Fitting a nanobody to a Flavobacteriaceae acyl carrier protein

The surface this nanobody covers is a largely helical face of an acyl carrier protein from Flavobacteriaceae, together with the loops at its edges. Every structure and change in binding described here comes from computation, and none has been measured.

Target: MDTLKILDTIKDGLLDSIPNIAKEQIQLEAHLKNDLGIDSLSSMFFLTYLEDHIHGFEVNADTIEARHFNTLQTIYDYVLSELKVNTSVSVH

Starting nanobody: DVQLVESGGGLVQPGGSLRLSCAASGRPLSTGITGWFRQAPGKEREFVVAISSTGITGDAVSLEGRFTISRDNAKNTVYLQINSLRPEDTAVYYCASIVKLYRRGDGVDYRVDYWGQGTLVTVSS

The predicted pose of the binder on its target:
Amino acid sequence: MDTLKILDTIKDGLLDSIPNIAKEQIQLEAHLKNDLGIDSLSSMFFLTYLEDHIHGFEVNADTIEARHFNTLQTIYDYVLSELKVNTSVSVH
Amino acid sequence: DVQLVESGGGLVQPGGSLRLSCAASGRPLSTGITGWFRQAPGKEREFVVAISSTGITGDAVSLEGRFTISRDNAKNTVYLQINSLRPEDTAVYYCASIVKLYRRGDGVDYRVDYWGQGTLVTVSS
């Protein structure tokens, strides 16, 4: 699992989903709402983008919380956490 | 093969409310994105609101929160609640199974694989 590639994909998802932001604004500590301007519709675009572009990732309604949309760091940690669960060993 | 059947359209007075339904068959709505679009006479079809497989919703900002989507997984049905109806809301409302939903400039870009036949909402003057 290439975590830097995943982080770049998440940044690309934010660029694709939120109007009027620049790549330079998308730092780990950036607040998705207050600094980048994410809202309900752009959140929908963003999660759809992540599921389309991050292999094996699906948003889990039982685990996702509002706090995961606080910063780039928090949504990055959520994506990595879900990918670890999804890569659990399967019984044949 | 998904089928989407809208119902609940009709004639309403300004300031009123209306609830539209979209019953689906062929696959569970919980497995993808479902949304509502509308088309007023002589205008292009426009995005209204959508709900993801996990229940996250998004609406067009210009609608000022008057349009709310919900889903009942047991009935395989999505609903559109329209409040504070205005004459400008007069349109055919379409339920859609959405493959992709993206921002494009100031608007919404989308790909839909299945459309319903639509239900007419008329808001009297």

Residues are numbered sequentially along each chain, not by an antibody scheme. At the outset, the binder's I33 in CDR1 rests on target M44, framework F47 on target L41, and T54 in CDR2 on target A61. From CDR3, L101, R103 and V108 gather around target F45. All substitutions are in the binder, and each variant is compared with its parent, the best design so far.

Is binding to the target diminished in the T54L variant? No, it is predicted to be undiminished. Threonine at this CDR2 position touches target A61, and the larger leucine also reaches V59 and I64. The extra nonpolar contact brings no evident advantage, so the parent stays.

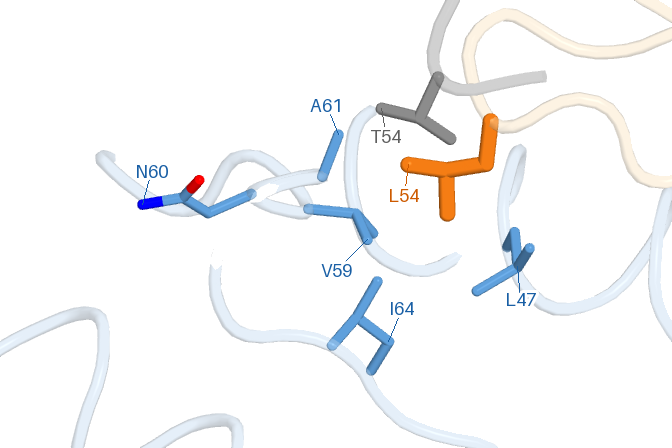
T54L beside target V59, A61 and I64, with the old side chain gray, the new one orange and target residues blue. Only one of the repeated predictions is pictured each time, with dashes for its possible hydrogen bonds; the text counts only contacts that most of the models share.

Is G58A/R103N favourable or unfavourable for binding? Neither; it looks neutral in the model. In CDR2, alanine settles against target S40, L41 and M44, which glycine only grazes. In CDR3, asparagine gives up arginine's hydrogen bond to the target's S17 backbone and its packing on S17, P19 and F45. A gain may offset a loss, and the pair is not kept.

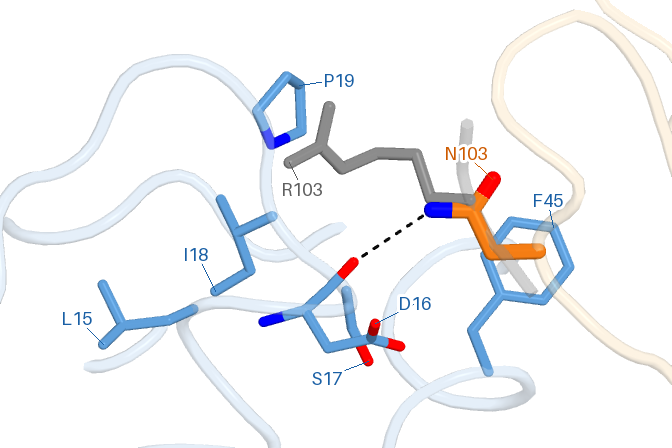
R103N with target S17, P19 and F45.

What does P28T do to the interaction with the target? Nothing notable; the predicted interaction holds. Neither proline nor threonine makes lasting contact with the target from this CDR1 position, and the parent is unchanged.

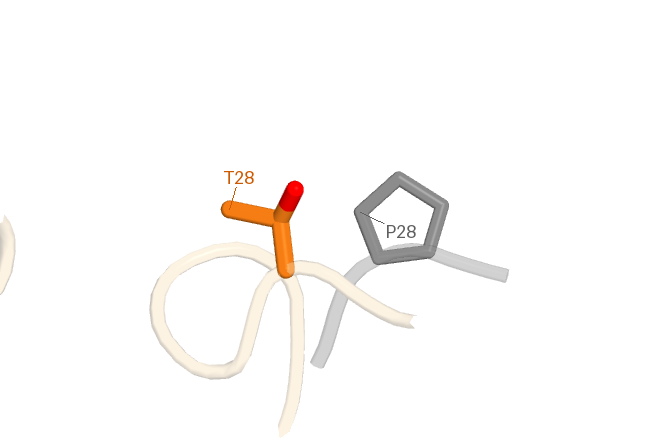
P28T, with no target residue close enough to draw.

What is the computed binding consequence of T54Q? None. Glutamine trades the contact with target A61 for a hydrogen bond to E51 and packing on V59. In this pose, position 54 seems indifferent between polar and nonpolar partners, so threonine stays.

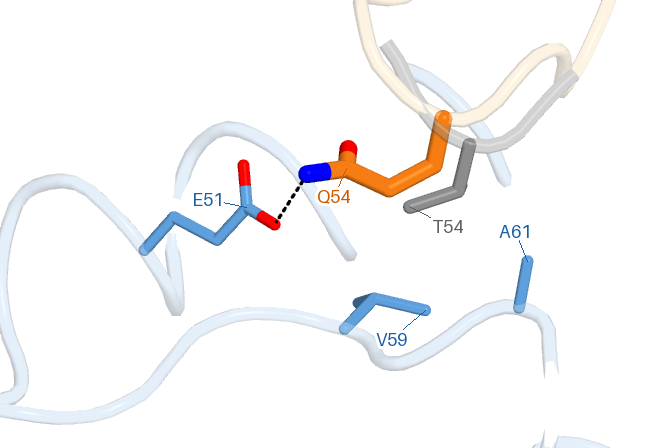
T54Q with target E51, V59 and A61.

How does G58Y/Y102W stack up against the parent on binding? Behind it, by prediction. In the parent, G58 skims target S40, L41 and M44, while Y102 in CDR3 skims target F45 and D52. The variant has no reliable docked structure and is dropped. Crowding by either enlarged side chain is plausible, but their effects cannot be separated.

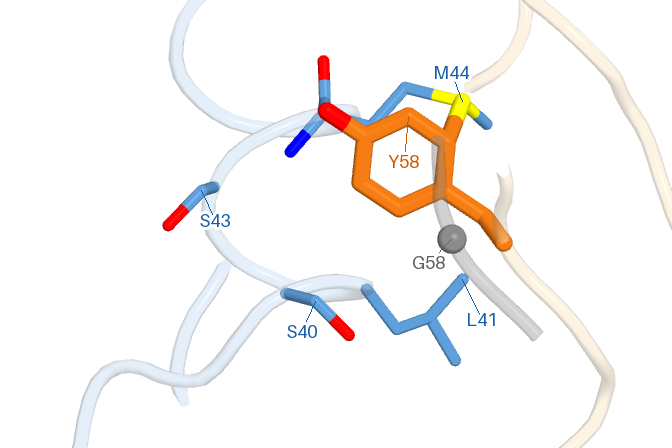
G58Y with target S40, L41 and M44.

Is binding worse or better with S52K? Neither; it is computed to be about the same. Serine in CDR2 hardly reaches target M44, whereas lysine lies against it and hydrogen bonds to T48. The binder's D59 also gains a hydrogen bond to target S40. The cost of ordering a flexible lysine may cancel these additions, and the substitution is left behind.

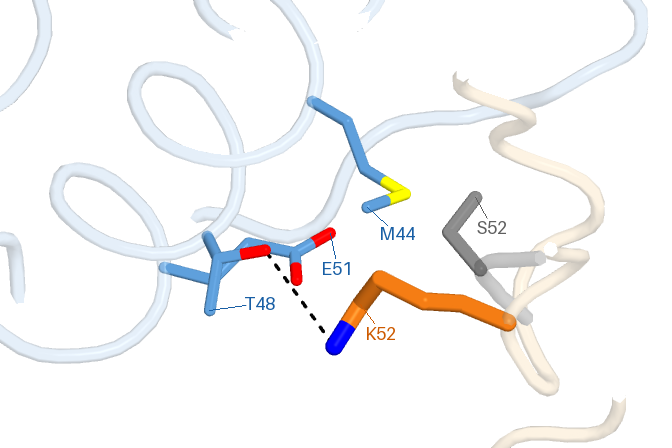
S52K with target M44, T48 and E51.

Does the T57S variant show diminished binding? No, the prediction is essentially unchanged. Threonine in CDR2 brushes target S40 and M44, and serine hydrogen bonds to S40 through its backbone. Such a bond needs no particular side chain, which may explain why the lost methyl matters little. The parent stands.

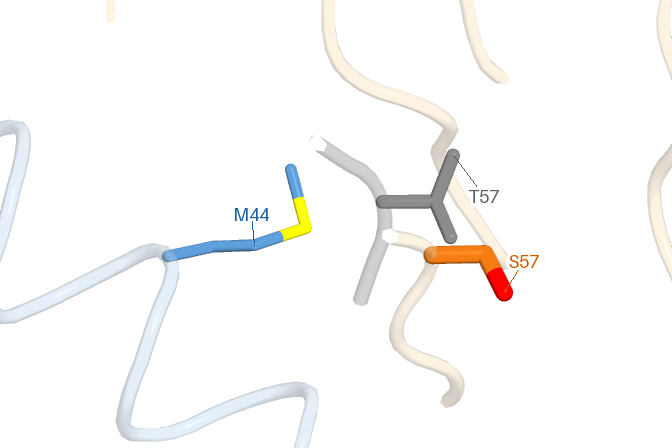
T57S near target M44.

Is I33W favourable or unfavourable for binding? Favourable, and by a large predicted margin. Isoleucine in CDR1 touches only target M44, while tryptophan spans M44 and T48. The pose shifts, letting the binder's T54 pack against and hydrogen bond to target E51, and bringing its I56 onto target M44. The broad indole ring probably covers the methionine and the neighbouring helix surface more fully than isoleucine can. This variant becomes the parent.

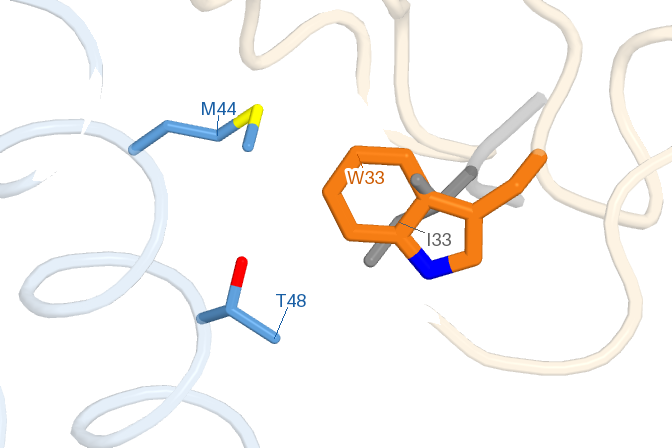
I33W with target M44 and T48.

What does T54L/R103N do to the interaction? It loosens it, according to the model. Leucine exchanges threonine's contacts with target E51 and E58 for packing on I64. In this parent, R103 forms a salt bridge with target D39 and lies across P19, L41 and F45; asparagine keeps only F45 and adds a hydrogen bond to the D16 backbone. The pose moves, giving the binder's W33, A50 and T57 new contacts but pulling its I56 off target M44, L47 and V59. The lost salt bridge may contribute, though neither substitution is isolated. The pair is discarded.

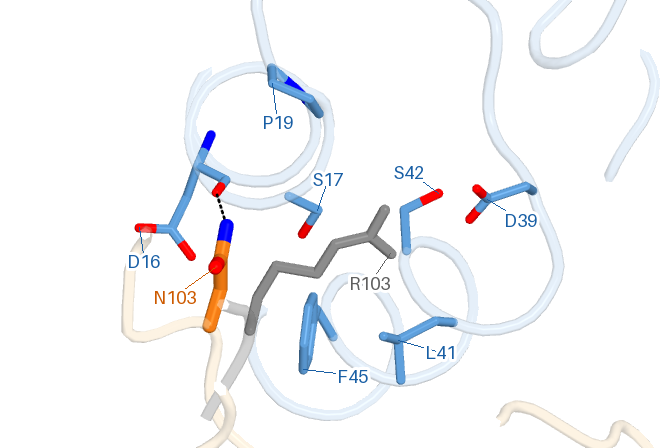
R103N with target D16, P19, D39, L41 and F45.

What is the predicted binding consequence of V108L? Decline, and a steep one. Valine in CDR3 fits against both target L41 and F45. Leucine keeps only F45, and the binder's T54 loses its packing on target E51. The site appears to suit valine's compact shape, so valine stays.

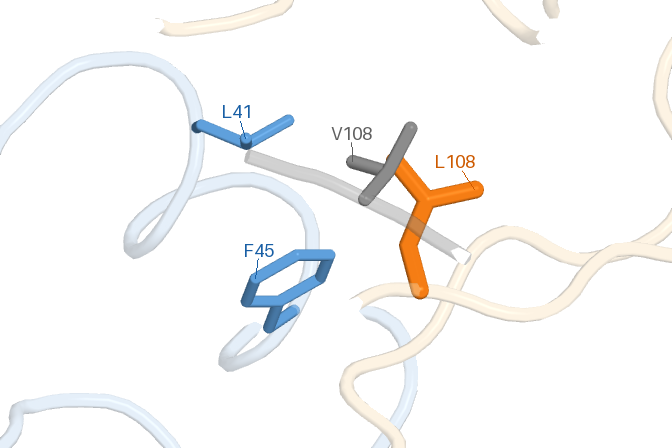
V108L with target L41 and F45.

Where does G58A/V108I stand against the parent on binding? Far behind it in the prediction. No trustworthy pose emerges, so there are no new contacts to compare. Both substitutions add a carbon beside target L41. The V108L result makes position 108 a suspect, without clearing the alanine, and the parent is retained.

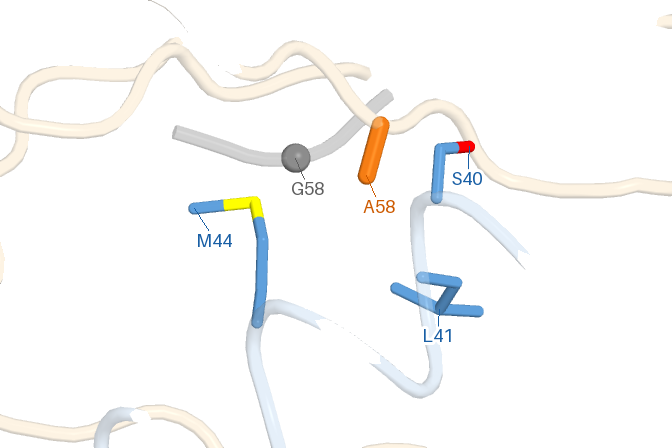
G58A with target S40, L41 and M44.

Is binding worse or better with D106T? Neither; no real change is expected. Aspartate and threonine at this CDR3 position both make only glancing contact with target L41, so the charge seems to matter little. The substitution is not adopted.

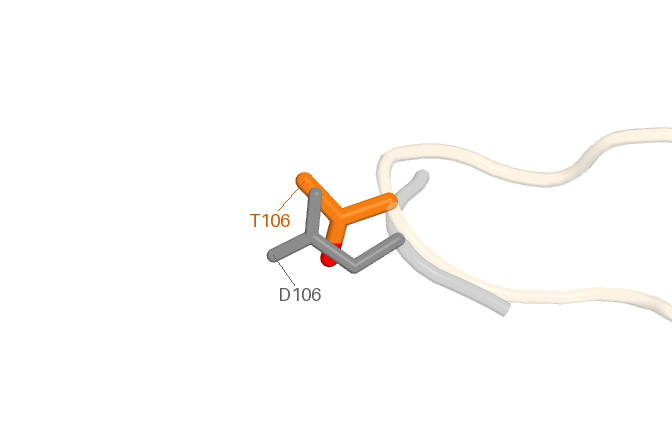
D106T, with no target residue near enough to be shown.

Is binding diminished in the R103N/V108I variant? Yes, the computed binding is greatly diminished. Isoleucine still touches target L41 and F45, but asparagine again loses the D39 salt bridge, keeping F45 and bonding to the D16 backbone. As the pose shifts, the binder's T54 leaves target E51 and its I56 leaves target M44. New contacts from binder I56 to target F69 and binder K100 to target D52 evidently do not compensate. Either substitution could be responsible, and neither is kept.

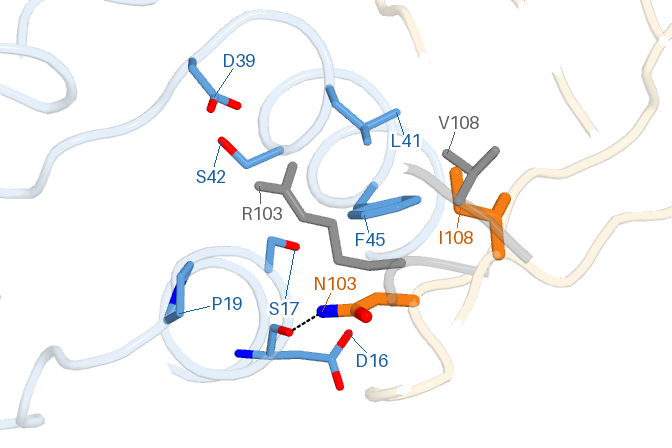
R103N/V108I with target D16, D39, L41 and F45.

Is G58A/R103L favourable or unfavourable for binding? Strongly unfavourable, the model suggests. Leucine could in principle pack on target P19, L41 and F45 as arginine does, but it cannot pair with D39. With no dependable pose and alanine added at 58 as well, that explanation is tentative. The parent stays.

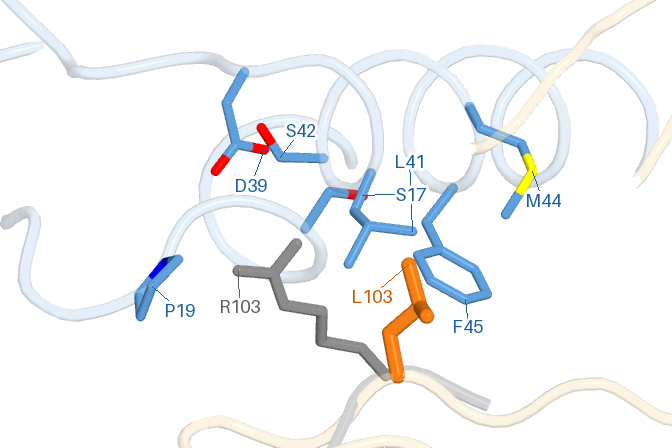
R103L laid onto the parent's pose, with target P19, D39, L41 and F45.

What does D59T do to the interaction with the target? Little; the modelled interaction holds. This CDR2 residue loses its side-chain hydrogen bond to target S40 but keeps the backbone one, and the binder's E64 moves in to touch S40 and bond to its backbone. The exchange looks even and is not carried forward.

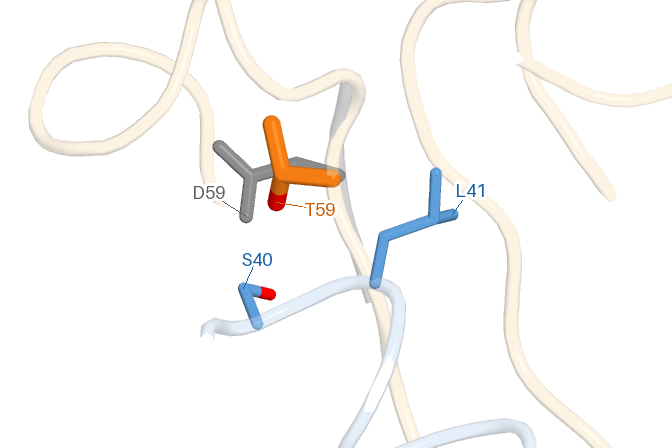
D59T with target S40 and L41.

What is the predicted binding consequence of T54L/G58A? Improvement. Leucine leaves target E51 and E58 to pack on I64 and E65, and alanine's methyl rests on target S40, L41 and M44, which glycine scarcely touches. In the shifted pose, binder W33 gains target L47 and binder A50 gains target M44, while binder I56 moves from target M44, L47 and V59 to S40. Both substitutions have appeared in neutral and poorer variants, so the benefit probably depends on this combination and its setting, and neither earns sole credit. This becomes the parent.

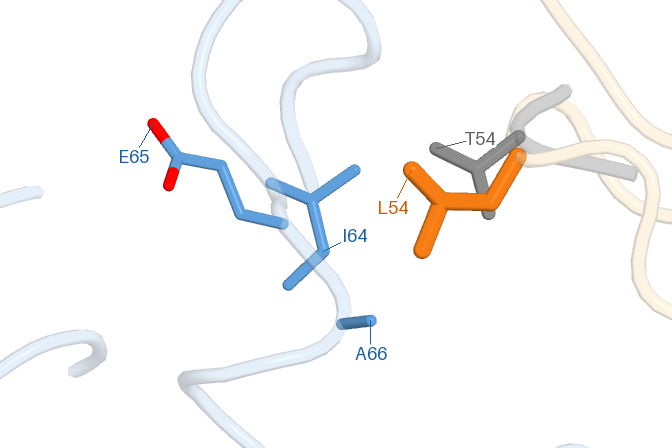
T54L, with the old binder laid onto the new pose beside target I64, E65 and A66.

How does S53A/R103N stack up against the parent on binding? Far behind, as computed. In the parent, S53 in CDR2 lies at the fringe of target A61 and I64, and R103 now packs only on target F45. The variant finds no convincing pose, and those modest contacts do not explain so large a drop. It is set aside.

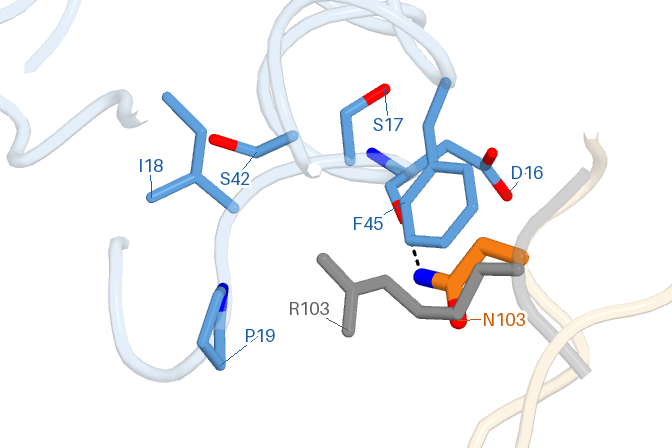
R103N with target S17, P19 and F45.

Is binding worse or better with V108I? Much worse, by prediction. Valine packs on target F45 in this parent, and with isoleucine no credible complex forms in the model. Here the substitution is isolated, and together with V108L it suggests that the position tolerates little extra bulk. Valine remains.

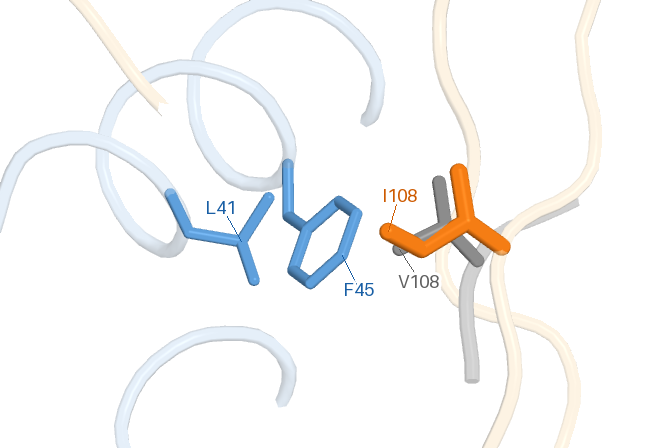
V108I with target L41 and F45.

Is binding diminished in the L101D variant? Yes, it is predicted to be sharply diminished. Leucine in CDR3 packs on target M44 and F45, and its backbone hydrogen bonds to T48. The aspartate variant cannot be placed with confidence and is rejected. Putting a carboxylate on a nonpolar patch, near the target's acidic D52, is the likely cost.

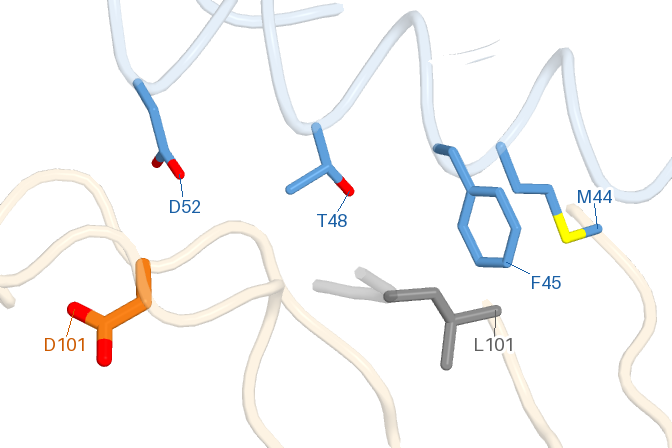
L101D laid onto the parent's pose, with target M44, F45, T48 and D52.

The best design overall carries I33W/T54L/G58A. It is predicted to bind far better than the start, with moderate confidence in the modelled interface.

Final nanobody: DVQLVESGGGLVQPGGSLRLSCAASGRPLSTGWTGWFRQAPGKEREFVVAISSLGITADAVSLEGRFTISRDNAKNTVYLQINSLRPEDTAVYYCASIVKLYRRGDGVDYRVDYWGQGTLVTVSS

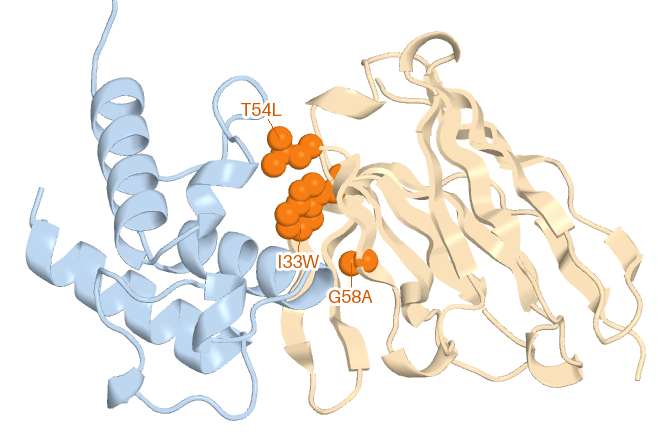
The final complex, with the target pale blue, the binder pale orange and the side chains that differ from the start as orange spheres.

The predictions favour nonpolar cover for the target's L41, M44 and F45. On the binder, that means a broad aromatic ring at 33 over target M44 and L47, leucine at 101 across target M44 and F45, and compact valine at 108 against target F45. Binder F47 and A50 complete the cover, and a small alanine at 58 is favoured together with leucine at 54, which reaches target I64 and E65. Polar contacts line the rim, although no variant tests them alone: binder K100 pairs with target E51 and D52, binder Y102 hydrogen bonds to target D52, and the backbone of binder T57 bonds to target S40.

The same predictions argue against a negative charge at binder position 101, leucine or isoleucine at 108, and enlarging 58 and 102 together. Arginine is the safer choice at 103, since every variant replacing it after I33W falls behind, though each carries a second substitution. The changes tried at 28, 52, 57, 59 and 106 offer little, even when they add contacts.